Engineer: The surface we are covering belongs to a bacterial Trm112 family protein: a helix near the N-terminus, the loops flanking it, and a loop from much later in the chain. The binder is a nanobody.

Target sequence: MSGLNPELLEILVCPDTRRSLKLADASLVERVNQFIRSGKVTNRGGQKVTEPVDGGLTPEGSGPQLFYPIREEIPVLLVEEGISLESLKD

Starting nanobody: EVQLVESGGGLVRAGGSLRLSCAASLRSFTLSIEAAGWFRQDPGKEREFVAAINWIVGRTSYPDSVKGRFTISKDNARNAVYLQMNNLKPEDTAVYYCAVNVVDSRTGKLHQYWGQGTQVTVSS

How does it sit?

Analyst: Its framework and CDR2 lie along the target's E7 to I11 helix and nearby loops, while CDR3 reaches the target's I74 to L77. Numbering is sequential along each chain, without an antibody scheme. All structures and binding changes here come from computation, not lab measurement. Each round makes swaps in the nanobody and is compared with the baseline, the best design so far.

Engineer: Is V57->L/L110->G predicted to bind better, worse or the same?

Analyst: Much worse, with no reliable pose. In CDR2, V57 rests against the target's V13 and R18. In CDR3, L110 touches the target's L12 and P75 and makes a backbone hydrogen bond with P75. Glycine removes that hydrophobic side chain and loosens the loop, a plausible cost, though either swap could be responsible.

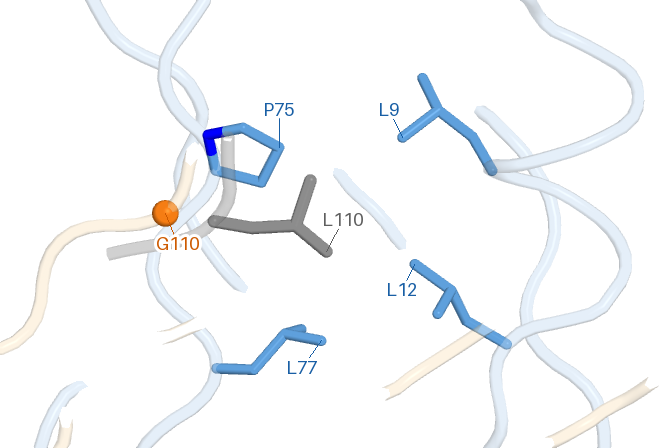
L110->G laid onto the earlier pose beside the target's L9, L12, P75 and L77, with the old side chain gray, the new one orange and target residues blue. Throughout, dashed lines are the polar contacts of just the one model drawn; the description keeps to bonds found in a majority of the models.

Engineer: Does G108->S/K109->H gain or lose affinity?

Analyst: It loses a great deal of predicted affinity. Histidine still meets the target's I74, as lysine does. But G108's backbone hydrogen bond to the target's L77 disappears, and serine touches L78 instead. That missing bond is a likely cause, although the swaps are not separated.

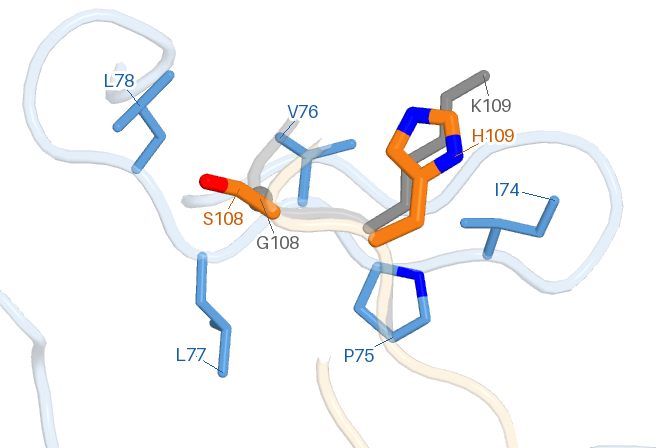
G108->S/K109->H beside the target's I74 to L78.

Engineer: Should N54->T/L110->I be considered a downgrade?

Analyst: Yes, a large predicted downgrade, with no dependable placement. N54 in CDR2 lies against the target's I11 and hydrogen-bonds to its backbone. Both replacements branch close to the main chain, which may disturb that bond or the fit of position 110 against the target's L12 and P75.

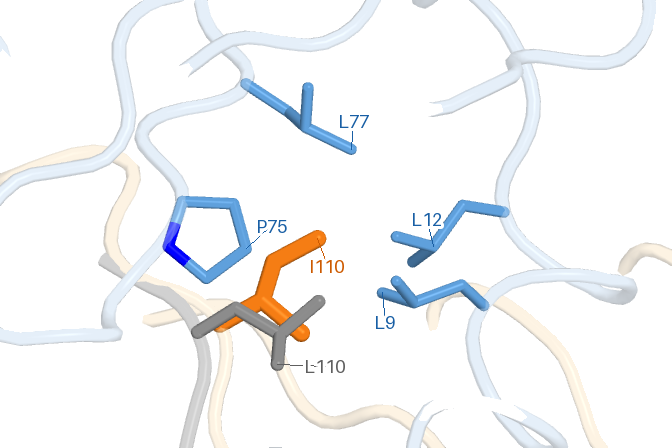
L110->I near the target's L9, L12, P75 and L77.

Engineer: Tighter or looser after V57->Y/A99->M?

Analyst: Far looser in the prediction, and the pose is uncertain. V57 sits by the target's V13 and R18, while A99 in CDR3 only grazes the target's L8. Both replacements are bigger, so crowding is possible at either site.

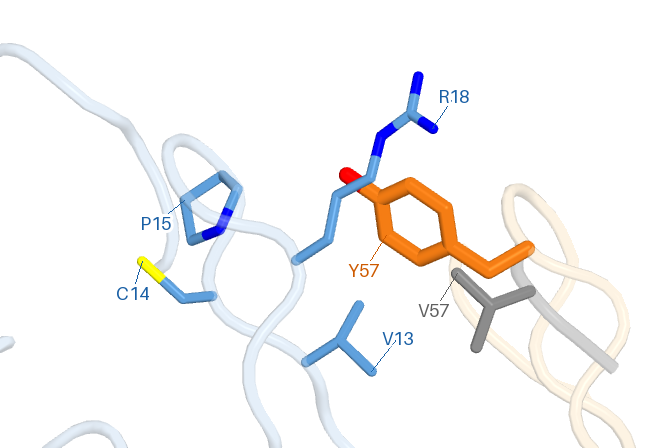
V57->Y near the target's V13, C14, P15 and R18.

Engineer: Does A35->I/H111->F enhance binding?

Analyst: No, it reduces predicted binding. Isoleucine in CDR1 presses on the target's L8, I11 and L12, which alanine only brushes, and phenylalanine keeps histidine's contact with the target's I74. But the binder's A52 leaves I11, and its Q112 loses the target's L4 and trades a bond to the backbone of N5 for one to its side chain. Added bulk may shift the neighbors.

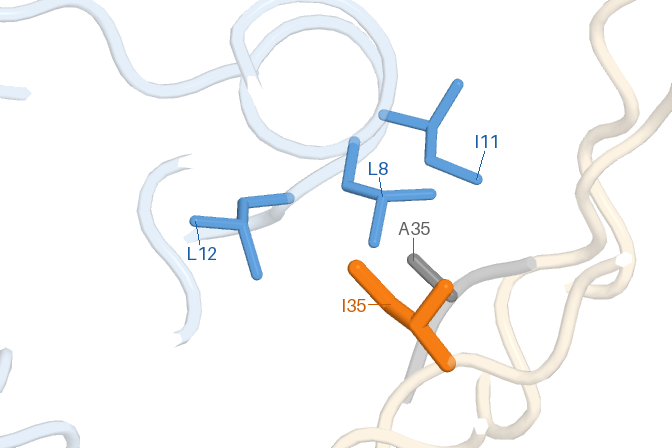
A35->I beside the target's L8, I11 and L12.

Engineer: How does V57->L/L110->F compare with the baseline?

Analyst: It is predicted to be much worse, and no clear binding arrangement emerges. Both swaps enlarge hydrophobic side chains, one facing the target's V13 and R18, the other its L12 and P75. Keeping the chemical class seems insufficient, but which site objects is unclear.

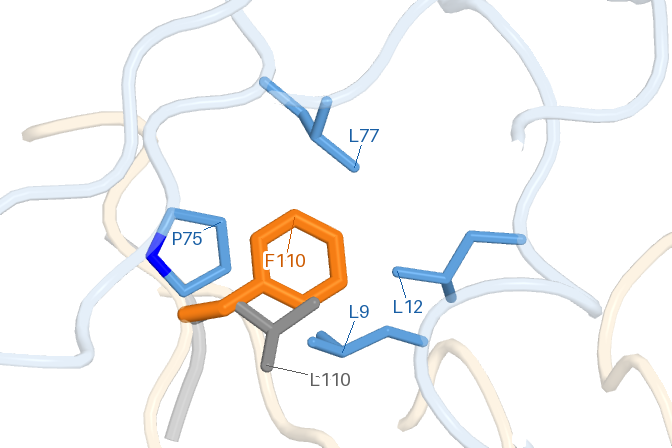
L110->F alongside the target's L9, L12, P75 and L77.

Engineer: Is affinity gained or lost with R59->N/G108->N?

Analyst: Predicted affinity drops sharply, leaving no trustworthy pose. R59 in CDR2 hydrogen-bonds to the target's S20, which the shorter asparagine may not reach. Replacing G108 may also restrict the backbone shape that bonds to the target's L77.

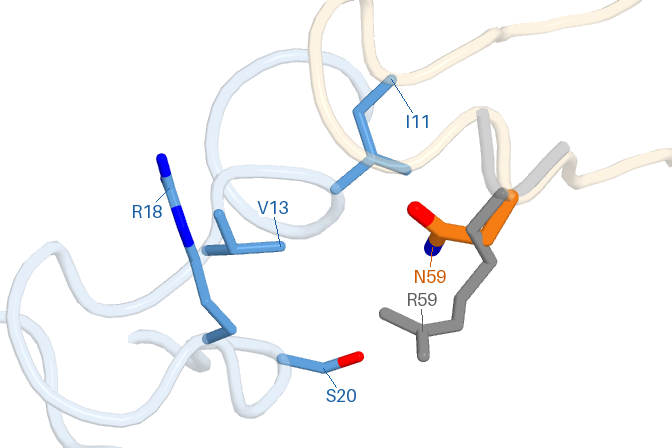
R59->N near the target's I11, V13, R18 and S20.

Engineer: Would N54->W/N101->M be a step down?

Analyst: Yes, a steep one by the prediction, with the complex unresolved. The binder's N54 and N101 hydrogen-bond to the target's backbone at I11 and L8, respectively. A bulky indole and a nonpolar methionine are poor mimics of those amides, though their separate effects are unknown.

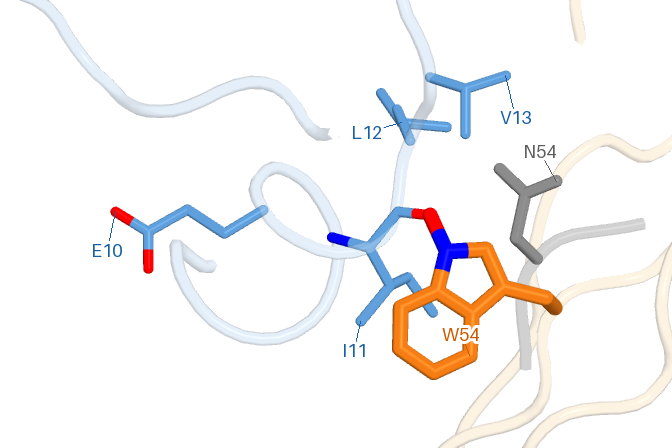
N54->W beside the target's E10 to V13.

Engineer: Does G37->A/N54->L tighten or loosen the hold?

Analyst: The modelled hold is far looser, without a convincing pose. Leucine is close to asparagine in shape, but its side chain cannot hydrogen-bond to the target's I11. Alanine also adds a methyl group where G37 in CDR1 skims the target's L8, and either could matter.

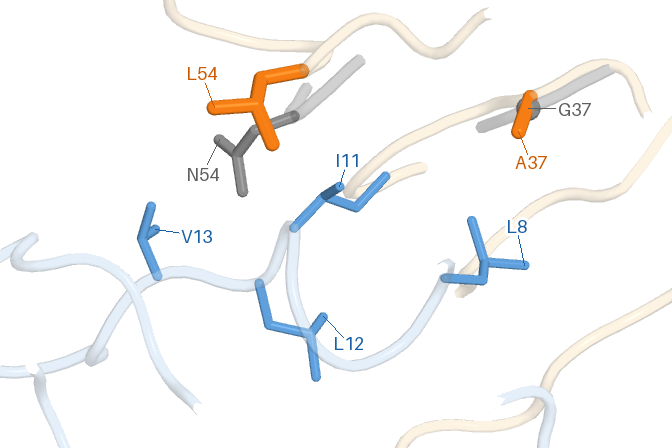
G37->A/N54->L near the target's L8, I11, L12 and V13.

Engineer: Is binding enhanced by V57->K/L110->F?

Analyst: No, predicted binding is greatly reduced, and the placement is unreliable. Lysine brings a positive charge near the target's R18, which could repel it. Phenylalanine again replaces the leucine by the target's L12 and P75, so it remains a suspect too.

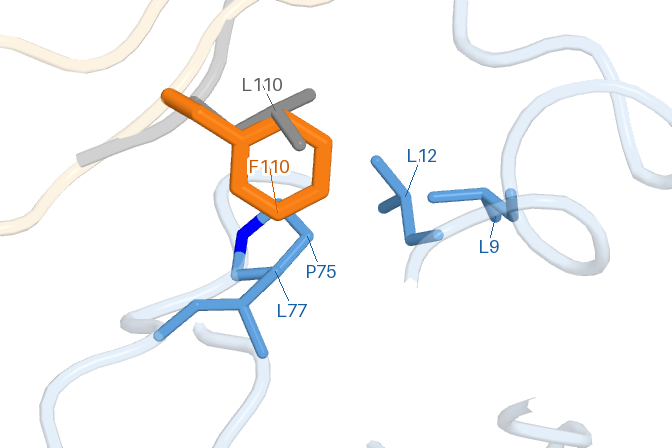
L110->F with the target's L9, L12, P75 and L77.

Engineer: Better, worse or the same with G108->P/L110->S?

Analyst: Much worse, as computed, with no settled pose. Both positions make backbone bonds, to the target's L77 and P75 respectively. Proline has no backbone NH and stiffens the loop, while serine offers little hydrophobic surface to the target's L12. Either might unseat CDR3.

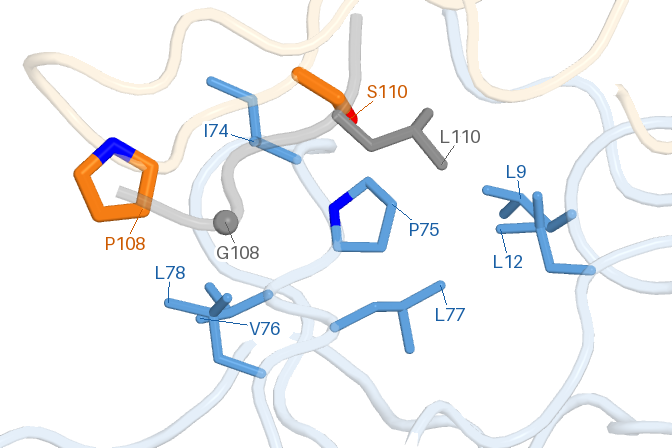
G108->P/L110->S near the target's L9, L12 and I74 to L78.

Engineer: Does N54->V alone gain or lose affinity?

Analyst: It loses heavily in predicted affinity, and the pose becomes doubtful. This isolates position 54. Valine cannot supply the side-chain hydrogen bond to the backbone of the target's I11. Since variants with threonine, tryptophan and leucine also fare badly, I infer that the amide's chemistry and reach both matter.

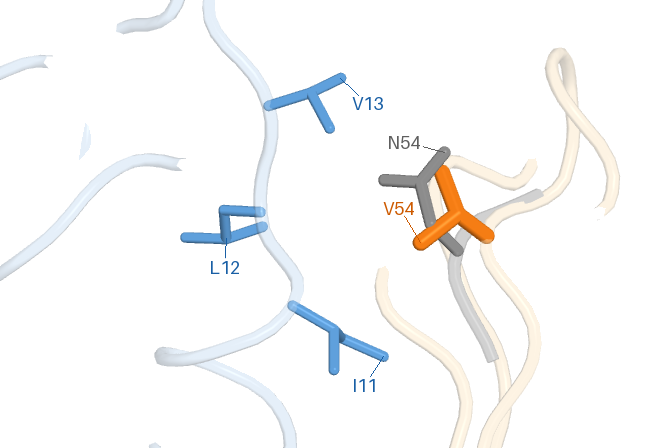
N54->V beside the target's I11, L12 and V13.

Engineer: Is Q112->E a downgrade?

Analyst: No, a predicted upgrade, and it becomes the baseline. Glutamine at this CDR3 position touches the target's L4 and N5 and bonds to the backbone of N5. Glutamate keeps that bond, adds one to the N5 side chain, and contacts L8 in place of L4. A carboxylate is a strong hydrogen-bond acceptor, which probably suits the NH groups near the start of the helix.

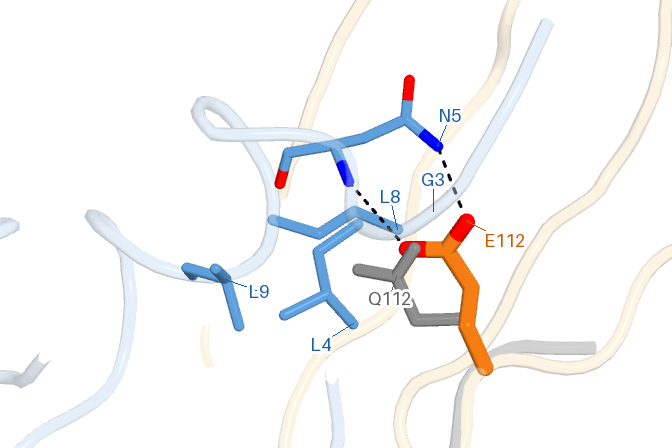
Q112->E near the target's G3, L4, N5, L8 and L9.

Engineer: Tighter or looser with E34->Q/L110->Y?

Analyst: Much looser, by the prediction. Tyrosine preserves leucine's contacts with the target's L12, P75 and L77, backbone bond included, and position 34 in CDR1 still only brushes L12. The visible loss is the bond from the binder's N101 to the backbone of the target's L8. These contacts do not fully explain so large a drop.

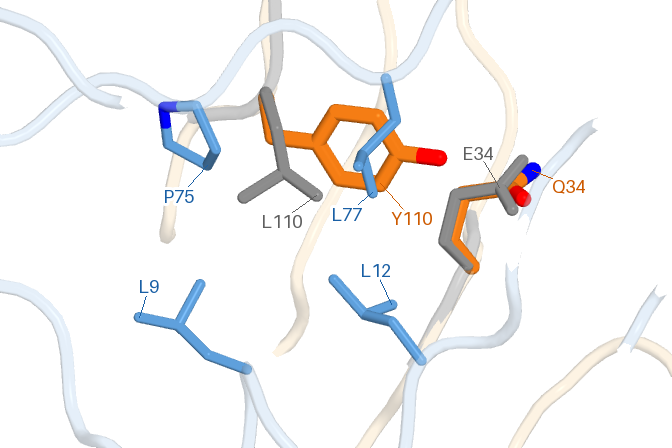
E34->Q/L110->Y, with the target's L9, L12, P75 and L77 drawn.

Engineer: Does N101->G/L110->Y enhance binding?

Analyst: Yes, it enhances predicted binding, and both swaps join the baseline. Glycine gives up asparagine's bond and contact with the target's L8. Tyrosine keeps leucine's interactions and extends to the target's L4 and L9, while the binder's H111 regains contact with I74. Perhaps glycine makes room for the ring, which would fit the poor results for aromatics alongside N101. Those variants carry other swaps too, so the credit stays with the pair.

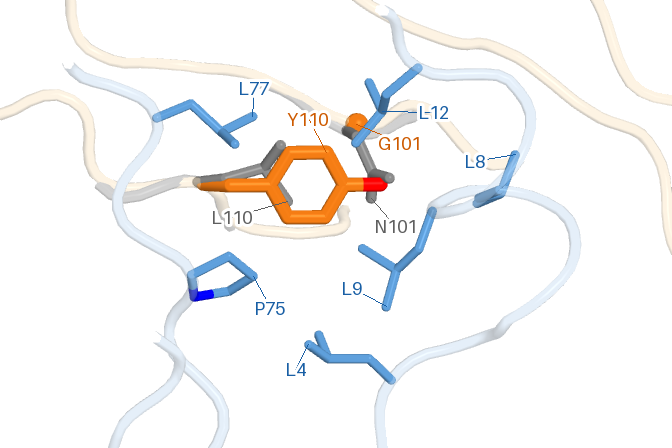
N101->G/L110->Y among the target's L4, L8, L9, L12, P75 and L77.

Engineer: Where does W55->M/I56->D stand against this baseline?

Analyst: It is predicted to bind better, so both swaps carry forward. In the preceding design, neither CDR2 residue keeps a steady hold on the target. Methionine does not either, but aspartate forms a salt bridge with the target's R18, and the binder's A35 settles against L12. Charge pairing is the likeliest explanation, though methionine may contribute.

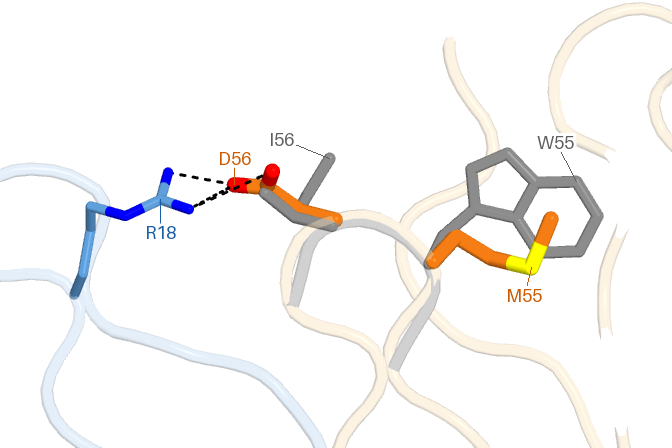
W55->M/I56->D with the target's R18.

Engineer: Any gain or loss of affinity from I53->T?

Analyst: Neither; predicted affinity is about conserved, and the baseline keeps isoleucine. Both side chains at this CDR2 position only graze the target's I11, so the added polarity probably has little to act on.

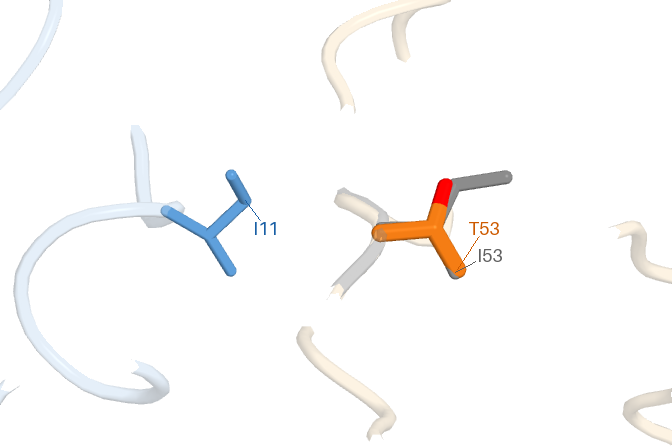
I53->T near the target's I11.

Engineer: Should we count A99->M/Y110->K as a downgrade?

Analyst: Yes, a severe predicted one, with no credible pose. Lysine puts a charge where tyrosine lies among the target's nonpolar L4, L9, L12 and P75, which is probably costly. Methionine might also crowd the target's L8, and it appears in an earlier poor pairing.

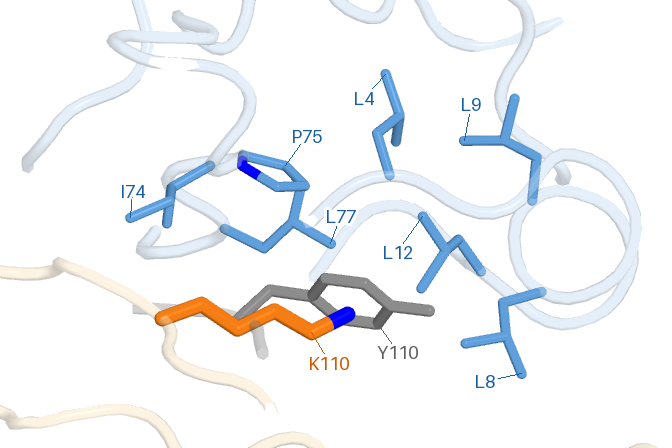
Y110->K near the target's L4, L8, L9, L12, I74, P75 and L77.

Engineer: Tighter or looser after A99->V?

Analyst: Neither, really, in the prediction, so alanine stays. Valine makes fuller contact with the target's L8 than alanine does. There appears to be room for modest growth, without a clear benefit.

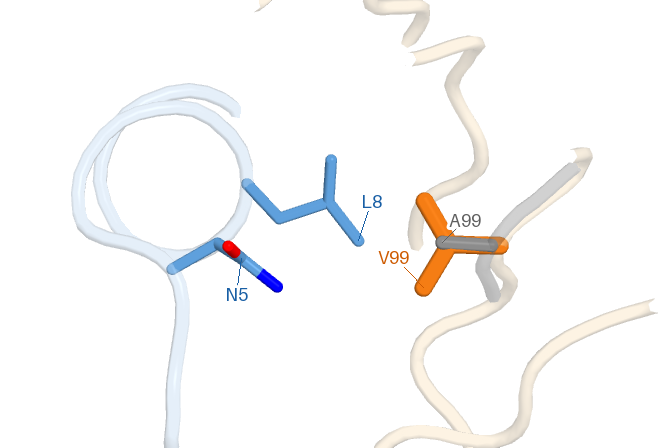
A99->V beside the target's N5 and L8.

Engineer: Which design comes out best overall?

Analyst: The one carrying W55->M/I56->D/N101->G/L110->Y/Q112->E. It is predicted to bind far better than the starting nanobody, and its modelled interface is confident.

Final sequence: EVQLVESGGGLVRAGGSLRLSCAASLRSFTLSIEAAGWFRQDPGKEREFVAAINMDVGRTSYPDSVKGRFTISKDNARNAVYLQMNNLKPEDTAVYYCAVGVVDSRTGKYHEYWGQGTQVTVSS

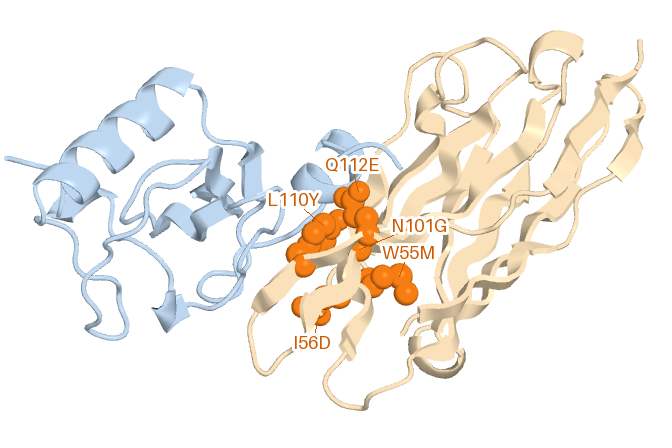
The whole final complex, with the target pale blue, the binder pale orange and side chains that differ from the start as orange spheres.

Engineer: What does this target want from a binder?

Analyst: The predictions favor hydrophobic cover for its leucine-rich patch, surrounded by well-placed polar bonds. The binder's Y110, adopted together with G101, spans the target's L4, L9, L12 and P75. The binder's G108 and Y110 bond backbone to backbone with the target's L77 and P75. Framework aromatics F39, F49 and W114 cover the target's N5, E7 and L8.

For the polar bonds, the predictions favor asparagine at binder position 54 for the backbone of the target's I11, and glutamate at 112 for the target's N5. Both are supported by single swaps. Paired swaps suggest aspartate at 56 for the target's R18 and keeping the long R59, which in the final model reaches the target's S20 and the backbone of E10 to L12.

The predictions argue most directly against replacing the binder's N54. With less certainty, they argue against replacing G108 or V57, putting a tiny or charged residue at 110, or installing an aromatic there while N101 remains. Extra hydrophobic contact alone, as at positions 35 and 99, brings no predicted gain in these variants.